# Sizing up a minibinder against a bacterial STAS domain

Our target was a bacterial STAS domain-containing protein: MWESAMIEVHDKGDGVYIIKIVMKEVHTLDVPELKEKLQETIIDKGIKKMVVDLTDVKMITSSGIGIFLNINQSLKSQLRLAAANEEVKKVLDLTKVTSVIKLFKSVDEALTSF

We started from this 94-residue minibinder: QTYYIEVPIKHDDILLALIEVDNKAEDFLKSRGLKKKLGKSSKRKFNDLVEKNGEKLDEKIDKGEDVSNYKFKIKLDVKDGKIDVDVELVKKSN

Backbone model:
């Protein structure tokens, strides 16, 4: 398991990873650093399929959500979101991200969707 | 001192519209050296207002309105080393 101030990285084998965002709140000022960290991690680990675990995320801005669309495109739609609270789910729905990226109640459900 | 930032809405893509509001506010604060004066509660208030007014924009799109008739208006009140924020979806003047 690999950890940083913003994410935890869990290798599930065969290029499948769980990326847990450990930030309680993702504000617009955090977005450039979080985006860079995720992109570096995808390259460094050779991530092919990714579940973003949102369990700890209490709030995320639209700029933060924009990261997920960018990554989903680069992973050829092999990105899944999991465990968003009601507030985060509302902004994912408002921004139409859930029409492009699948959101699951749990990480385990997201993993089985591959 | 009070600052106003206007953010026109170019397309009916909600995510892009809200990202542009975020970016315009950040660029303005950075250019004026005010970025560090935006406290945690004002950051949260700003995000909540962006989402609330994003919901209003989504309602207008759902009703088939032309979103180019609207803009976001960001208000930054700087007083005593603190910044208060407001965000509002407004109809453009003719």
């Amino acid at each position: 398991m690999w950890e940083s101030a913003m994410i935890e990285v869990h290798d599930k084998g065969d290029g499948v990873y769980i990326i847990k965002i450990v930030m309680k709140e993702v504000h617009t000022l955090d977005v450039p650093e979080l985006k860079e960290k995720l992109q570096e991690t995808i390259i460094d680990k050779g991530i092919k399929k990714m579940v973003v675990d949102l369990t700890d995320v209490k709030m995320i801005t639209s700029s933060g959500i924009g990261i997920f669309l960018n990554i989903n495109q680069s992973l050829k739609s092999q990105l899944r979101l999991a465990a968003a609270n009601e507030e985060v789910k509302k902004v994912l729905d408002l921004t139409k991200v859930t029409s492009v990226i699948k959101l699951f109640k749990s990480v385990d459900e997201a993993l089985t969707s591959f | 001192q009070t600052y106003y930032i206007e953010v026109p809405i170019k397309h009916d893509d909600i995510l892009l519209a809200l990202i542009e509001v975020d970016n315009k506010a950040e660029d303005f604060l950075k250019s004026r050296g005010l970025k560090k004066k935006l406290g945690k509660s004002s950051k949260r208030k700003f995000n909540d207002l962006v989402e609330k007014n994003g919901e209003k924009l989504d309602e207008k799109i759902d009703k088939g309105e032309d979103v180019s008739n609207y803009k976001f208006k960001i208000k930054l009140d700087v007083k005593d080393g603190k910044i208060d924020v407001d965000v509002e979806l407004v109809k453009k003047s003719n």

Let's begin with the site. On the target, H27, T28 and L29 formed one patch. Next came the stretch from M59 to L69, with the small polar T61, S62 and S63 among greasier neighbours. Finally, V91, L94 and T95 offered a largely nonpolar surface, bordered by the charges of E87, K90 and K96. The binder met all this with two helices and a loop.

Every structure and outcome here was computed, and none was checked by experiment. Mutations were always in the binder, and each variant was built on and compared with the best so far, which I'll call the working design.

## 1. D22->L

In the calculations, D22->L appeared to compromise binding severely. D22, on the binder's first helix, had hydrogen-bonded to target T28 and S63, including the S63 backbone. With leucine, no reliable complex emerged. Its side chain cannot accept hydrogen bonds, so it probably left those polar groups without a partner.

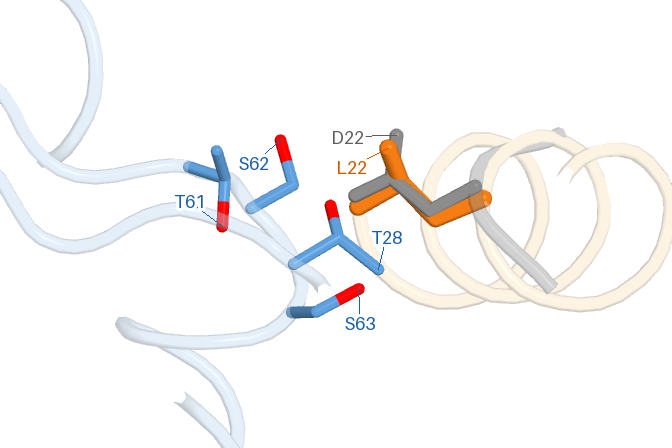
D22->L laid onto the earlier pose, with the old side chain gray, the new one orange, and target T28, T61, S62 and S63 blue. The close-ups each come from a single predicted structure, whose polar contacts are dashed; the text counts only contacts that most of the models share.

## 2. D22->N

D22->N likely disfavored complex formation, by a wide predicted margin. Asparagine keeps aspartate's size, yet the binder could not be placed with confidence. It loses the charge and trades an acceptor for a donor, which suggests that target T28 and S63 preferred a carboxylate.

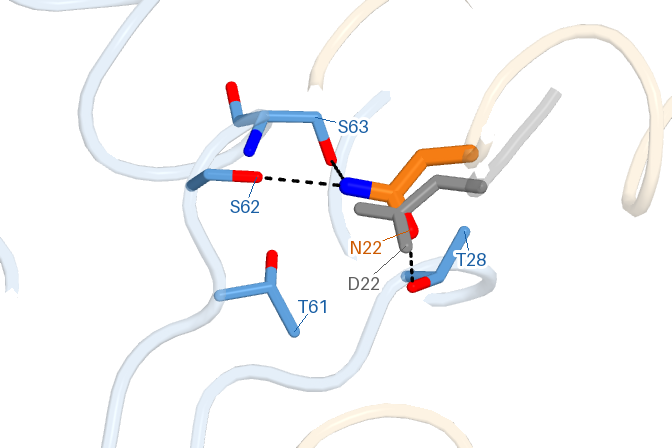
D22->N beside target T28, T61, S62 and S63.

## 3. D58->Q

According to the prediction, D58->Q made the binder much worse at holding the target. On the second helix, D58 had rested against target L94 and formed a salt bridge with target K96. The longer, neutral glutamine gave no convincing pose, plausibly because that charge pair was gone. We stayed with the starting design.

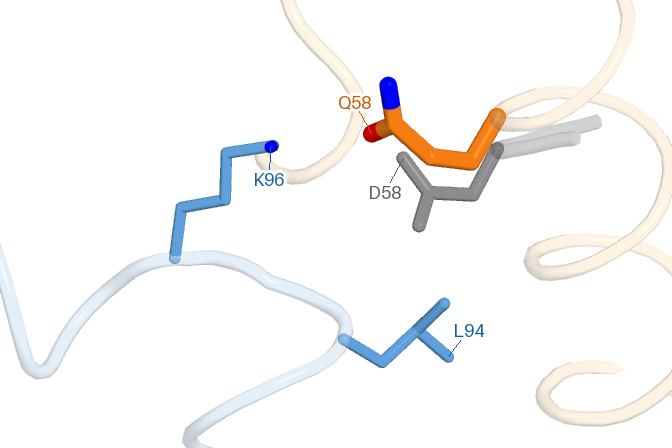
D58->Q with target L94 and K96.

## 4. E26->Y

Predicted affinity for the E26->Y variant went up. The glutamate, on the first helix, had leaned on target L29; tyrosine kept that contact and also reached target P32. A broad ring presumably covered those nonpolar side chains better than an acid could. This became the working design.

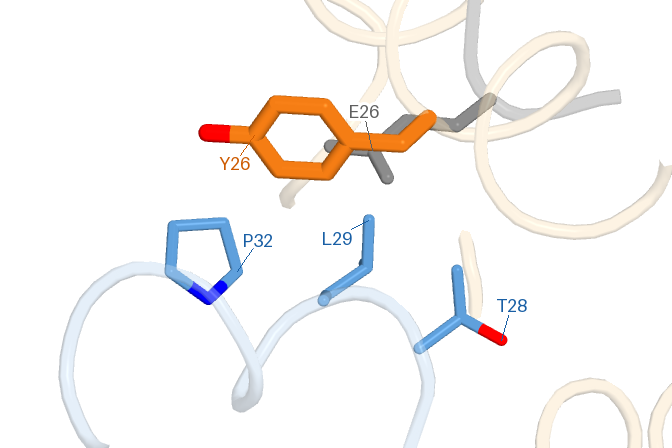
E26->Y near target T28, L29 and P32.

## 5. F46->Y and N47->Q

As modelled, F46->Y with N47->Q appeared to be neutral. On the second helix, either ring at position 46 only grazed target T28. Glutamine at 47 kept asparagine's contacts with target M59 and T61 and added a hydrogen bond to the target's I60 backbone. Elsewhere, the first helix gained some contacts, while its L15 left target L69. So extra contacts need not mean a better design, and neither mutation was kept.

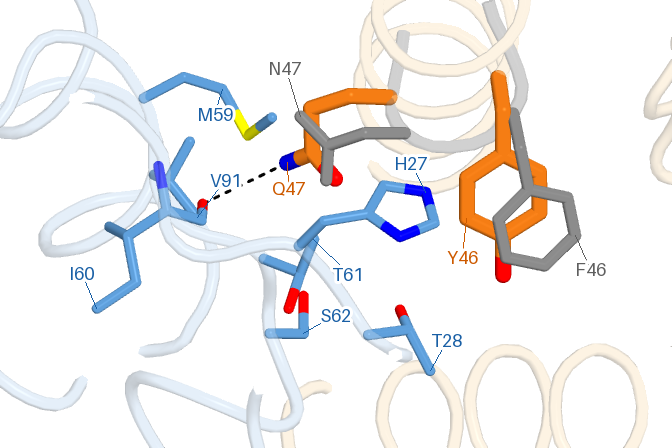
F46->Y and N47->Q with target T28, M59, I60, T61 and their neighbours.

## 6. I19->L

I19->L was predicted to disfavor complex formation strongly. In the working design, I19 on the first helix lay against target S63; with leucine, the binder's placement became uncertain. These side chains differ only in branching, so shape may have mattered, but the contacts don't explain so large a drop.

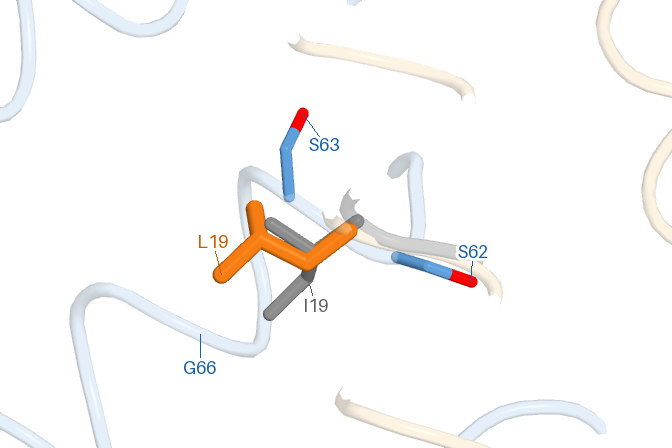
I19->L overlaid on the earlier pose, beside target S62, S63 and G66.

## 7. I14->Y and F46->S

Together, I14->Y and F46->S left the binder far worse at holding the target in the prediction. I14, on the first helix, had nestled against target L94 and T95, while F46 hardly reached the target. No dependable complex remained. Tyrosine may have crowded the interface, or serine may have undermined the binder's own packing; we can't separate the two.

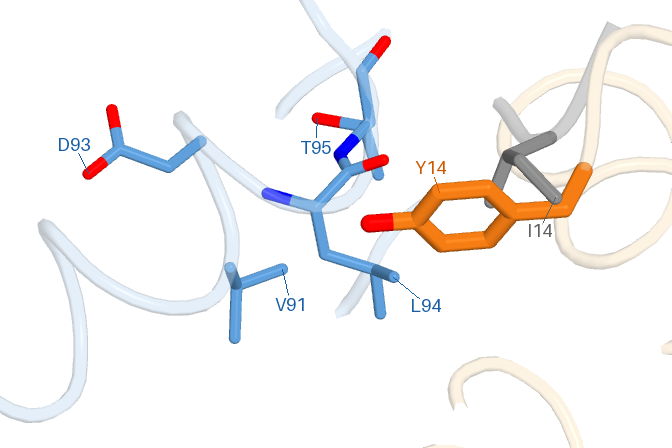
I14->Y laid onto the earlier pose, with target V91, D93, L94 and T95.

## 8. Y26->D and R44->D

Predicted affinity for the variant with Y26->D and R44->D fell sharply. Y26 had covered target L29 and P32. R44, on the second helix, had touched target M59 and formed salt bridges with target E25 and E87. The variant found no credible pose. Losing the ring and pointing an acid at acids could each have contributed.

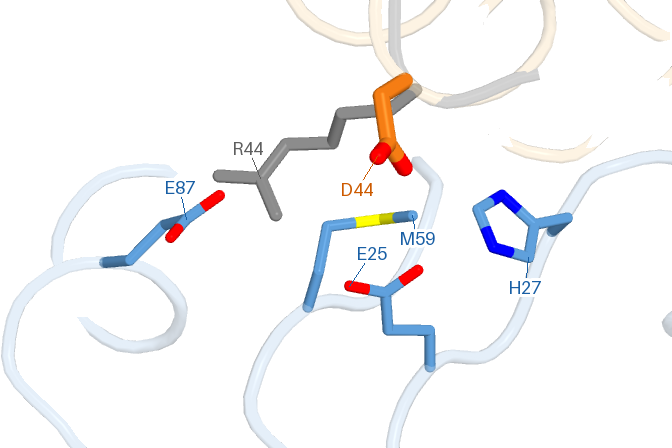
R44->D superimposed on the earlier pose, with target E25, H27, M59 and E87.

## 9. L18->Q

L18->Q appeared to compromise computed binding badly. L18, on the first helix, had sat against target S62, and with glutamine the docking was unreliable. That modest contact hardly explains the loss. Perhaps leucine also supported the binder's fold, in a spot too sheltered for an amide.

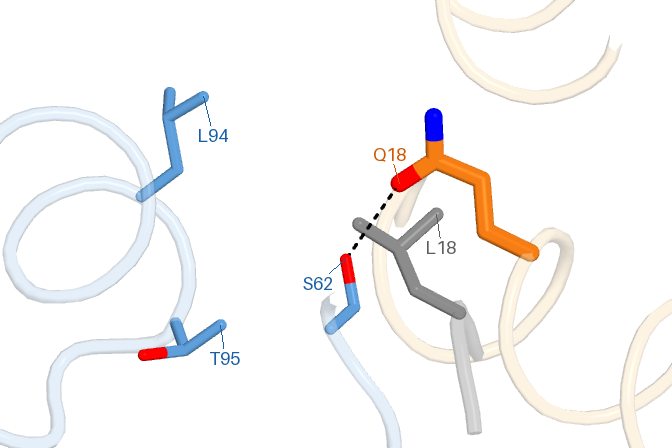
L18->Q near target S62, L94 and T95.

## 10. E51->I

E51->I likely favored complex formation, going by the prediction. The glutamate, on the second helix, had touched target V91 while sitting close to the like charge of target E87. Isoleucine kept the V91 contact, probably suiting it better and relieving the repulsion. Although binder E55 lost a salt bridge to target K90, this became the working design.

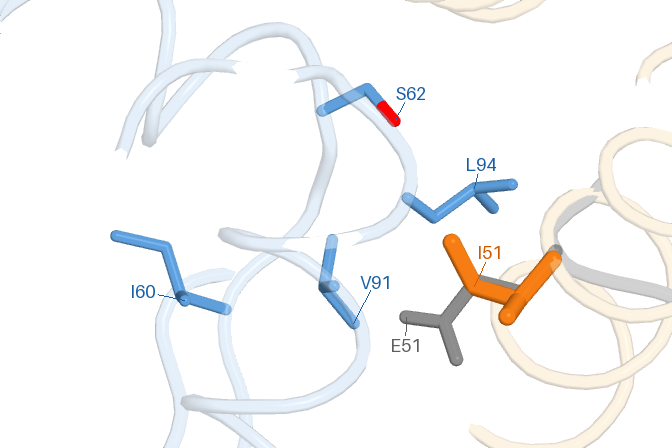
E51->I with target I60, S62, V91 and L94.

## 11. L15->H

According to the prediction, L15->H made the binder worse at holding the target. L15, on the first helix, had fitted against target S62, L69 and T95. Histidine kept those partners, reached target I65 and hydrogen-bonded to the S62 backbone, and binder E55 regained its salt bridge. Burying a polar ring among greasy side chains may have cost more than all that repaid. Leucine stayed.

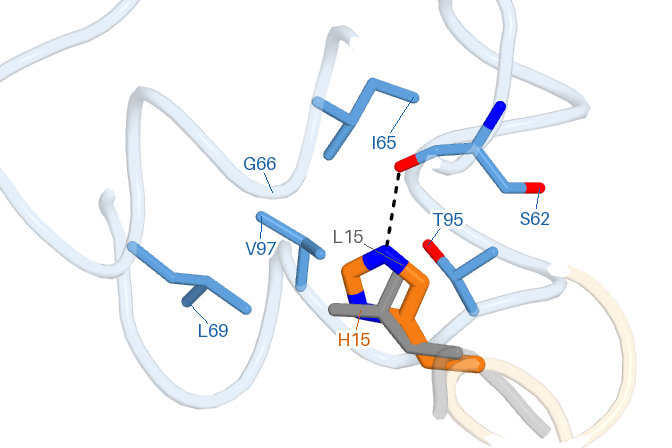
L15->H among target S62, I65, G66, L69, T95 and V97.

## 12. K35->Y and N47->Y

With K35->Y and N47->Y, predicted affinity rose. The partners were unchanged: binder position 35, in a loop, met target L29, and position 47 met target M59 and T61. The rings plausibly covered these surfaces more fully, though neither can take the credit alone.

Elsewhere, binder L15 reached target I65 and binder E55 paired with target K90. Binder D22 lost a hydrogen bond to target S63, and binder R44 let go of target E25 and M59. Both tyrosines joined the working design.

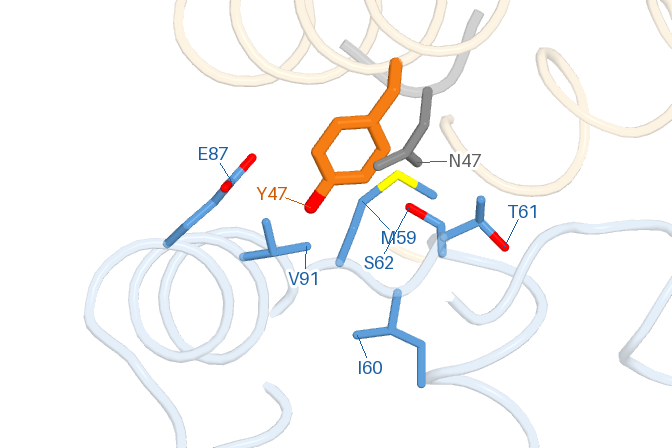
N47->Y with target M59, T61 and nearby residues.

## 13. Y47->F

In the calculations, Y47->F appeared to make little difference. Phenylalanine still lay against target M59 and T61 and also touched target E87 and V91, while binder L15 slipped off target I65. The hydroxyl therefore seemed dispensable, but the working design kept tyrosine.

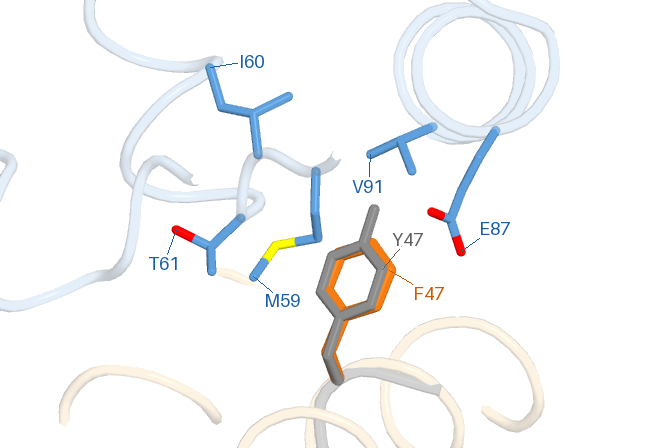
Y47->F beside target M59, I60, T61, E87 and V91.

## 14. Y47->I and D58->Q

Y47->I with D58->Q likely disfavored complex formation, and the predicted loss was large. Isoleucine still met target M59 and T61. At position 58, glutamine lost target L94 and exchanged the salt bridge to target K96 for a hydrogen bond. Recall that D58->Q alone had been very damaging in the starting design. That makes it a suspect, although losing the ring may also have hurt.

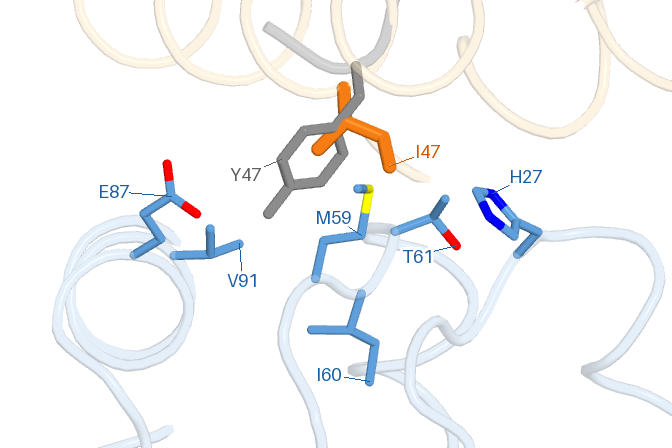
Y47->I with target H27, M59, I60, T61, E87 and V91.

## 15. L18->Y

L18->Y was predicted to make the binder much worse at holding the target. By now L18 only brushed target S62, L94 and T95, yet tyrosine left no trustworthy pose. The contacts say little here. Since glutamine also fared badly, the position may have needed a compact, nonpolar side chain.

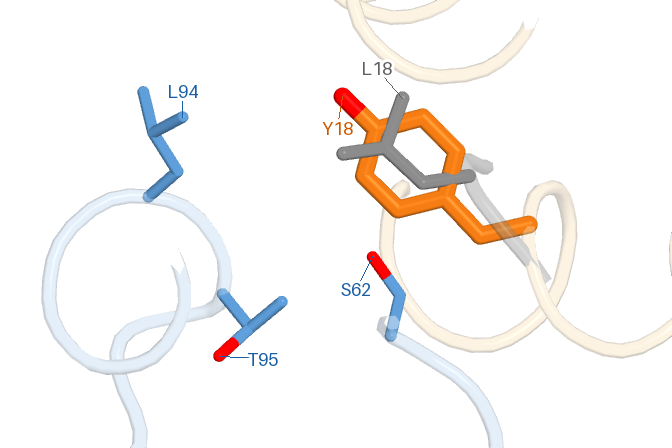
L18->Y near target S62, L94 and T95.

## 16. L15->E

Predicted affinity for the L15->E variant dropped steeply. Glutamate kept leucine's contacts with target L69 and T95 but lost target S62 and I65, while binder L18 picked up target L94. As with histidine, polarity seemed unwelcome here, and a full charge was probably harder still to bury.

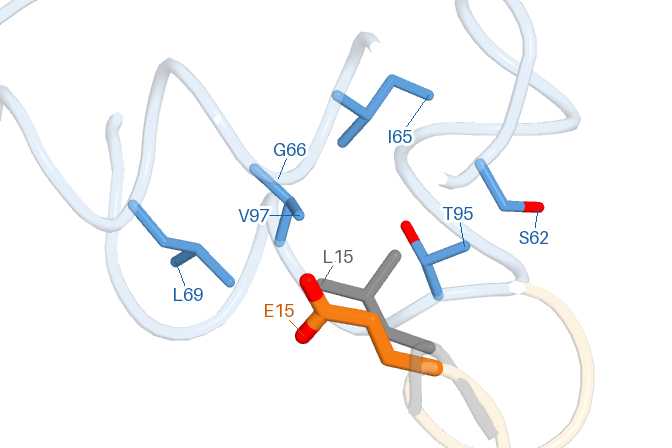
L15->E among target S62, I65, G66, L69, T95 and V97.

## What this target wants from a binder

The best design was variant 12, carrying E26->Y, K35->Y, N47->Y and E51->I. It ranked far above the start, with a confidently predicted interface.

Here is its sequence: QTYYIEVPIKHDDILLALIEVDNKAYDFLKSRGLYKKLGKSSKRKFYDLVIKNGEKLDEKIDKGEDVSNYKFKIKLDVKDGKIDVDVELVKKSN

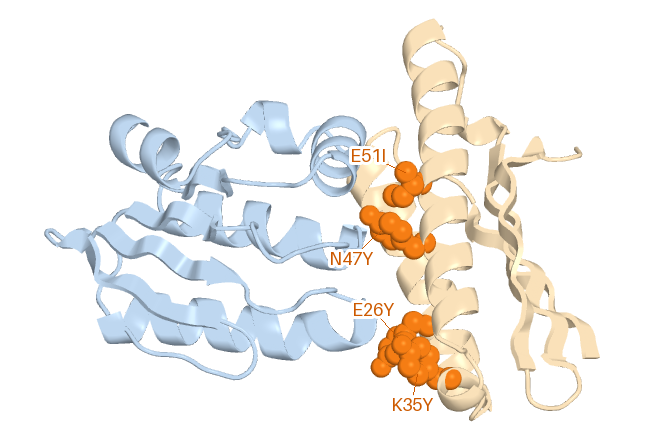
The final complex, with the target pale blue, the binder pale orange and the side chains changed from the start as orange spheres.

So what should you take away? The predictions favored covering the target's nonpolar surfaces: tyrosine at binder position 26 over target L29, isoleucine at 51 against target V91, and leucine at 15 against target I65, L69 and T95. Tyrosines at 35 and 47 were favored as a pair, with phenylalanine about as good at 47. Binder I14 remained against target L94 and T95, though it was never changed alone.

Among polar contacts, the predictions favored aspartate at 58, opposite target K96. The best design also paired binder R44 with target E87 and binder E55 with target K90, though neither was tested in isolation. Aspartate was preferred at 22 in the starting design, even if its contacts were no longer prominent by the end.

As for what to avoid, the predictions argued against neutralizing binder D22 or D58, putting an acid at 51 near target E87, or making position 15 polar. They also favored leaving binder L18 and I19 alone: their contacts looked modest, yet every replacement tried carried a large predicted cost.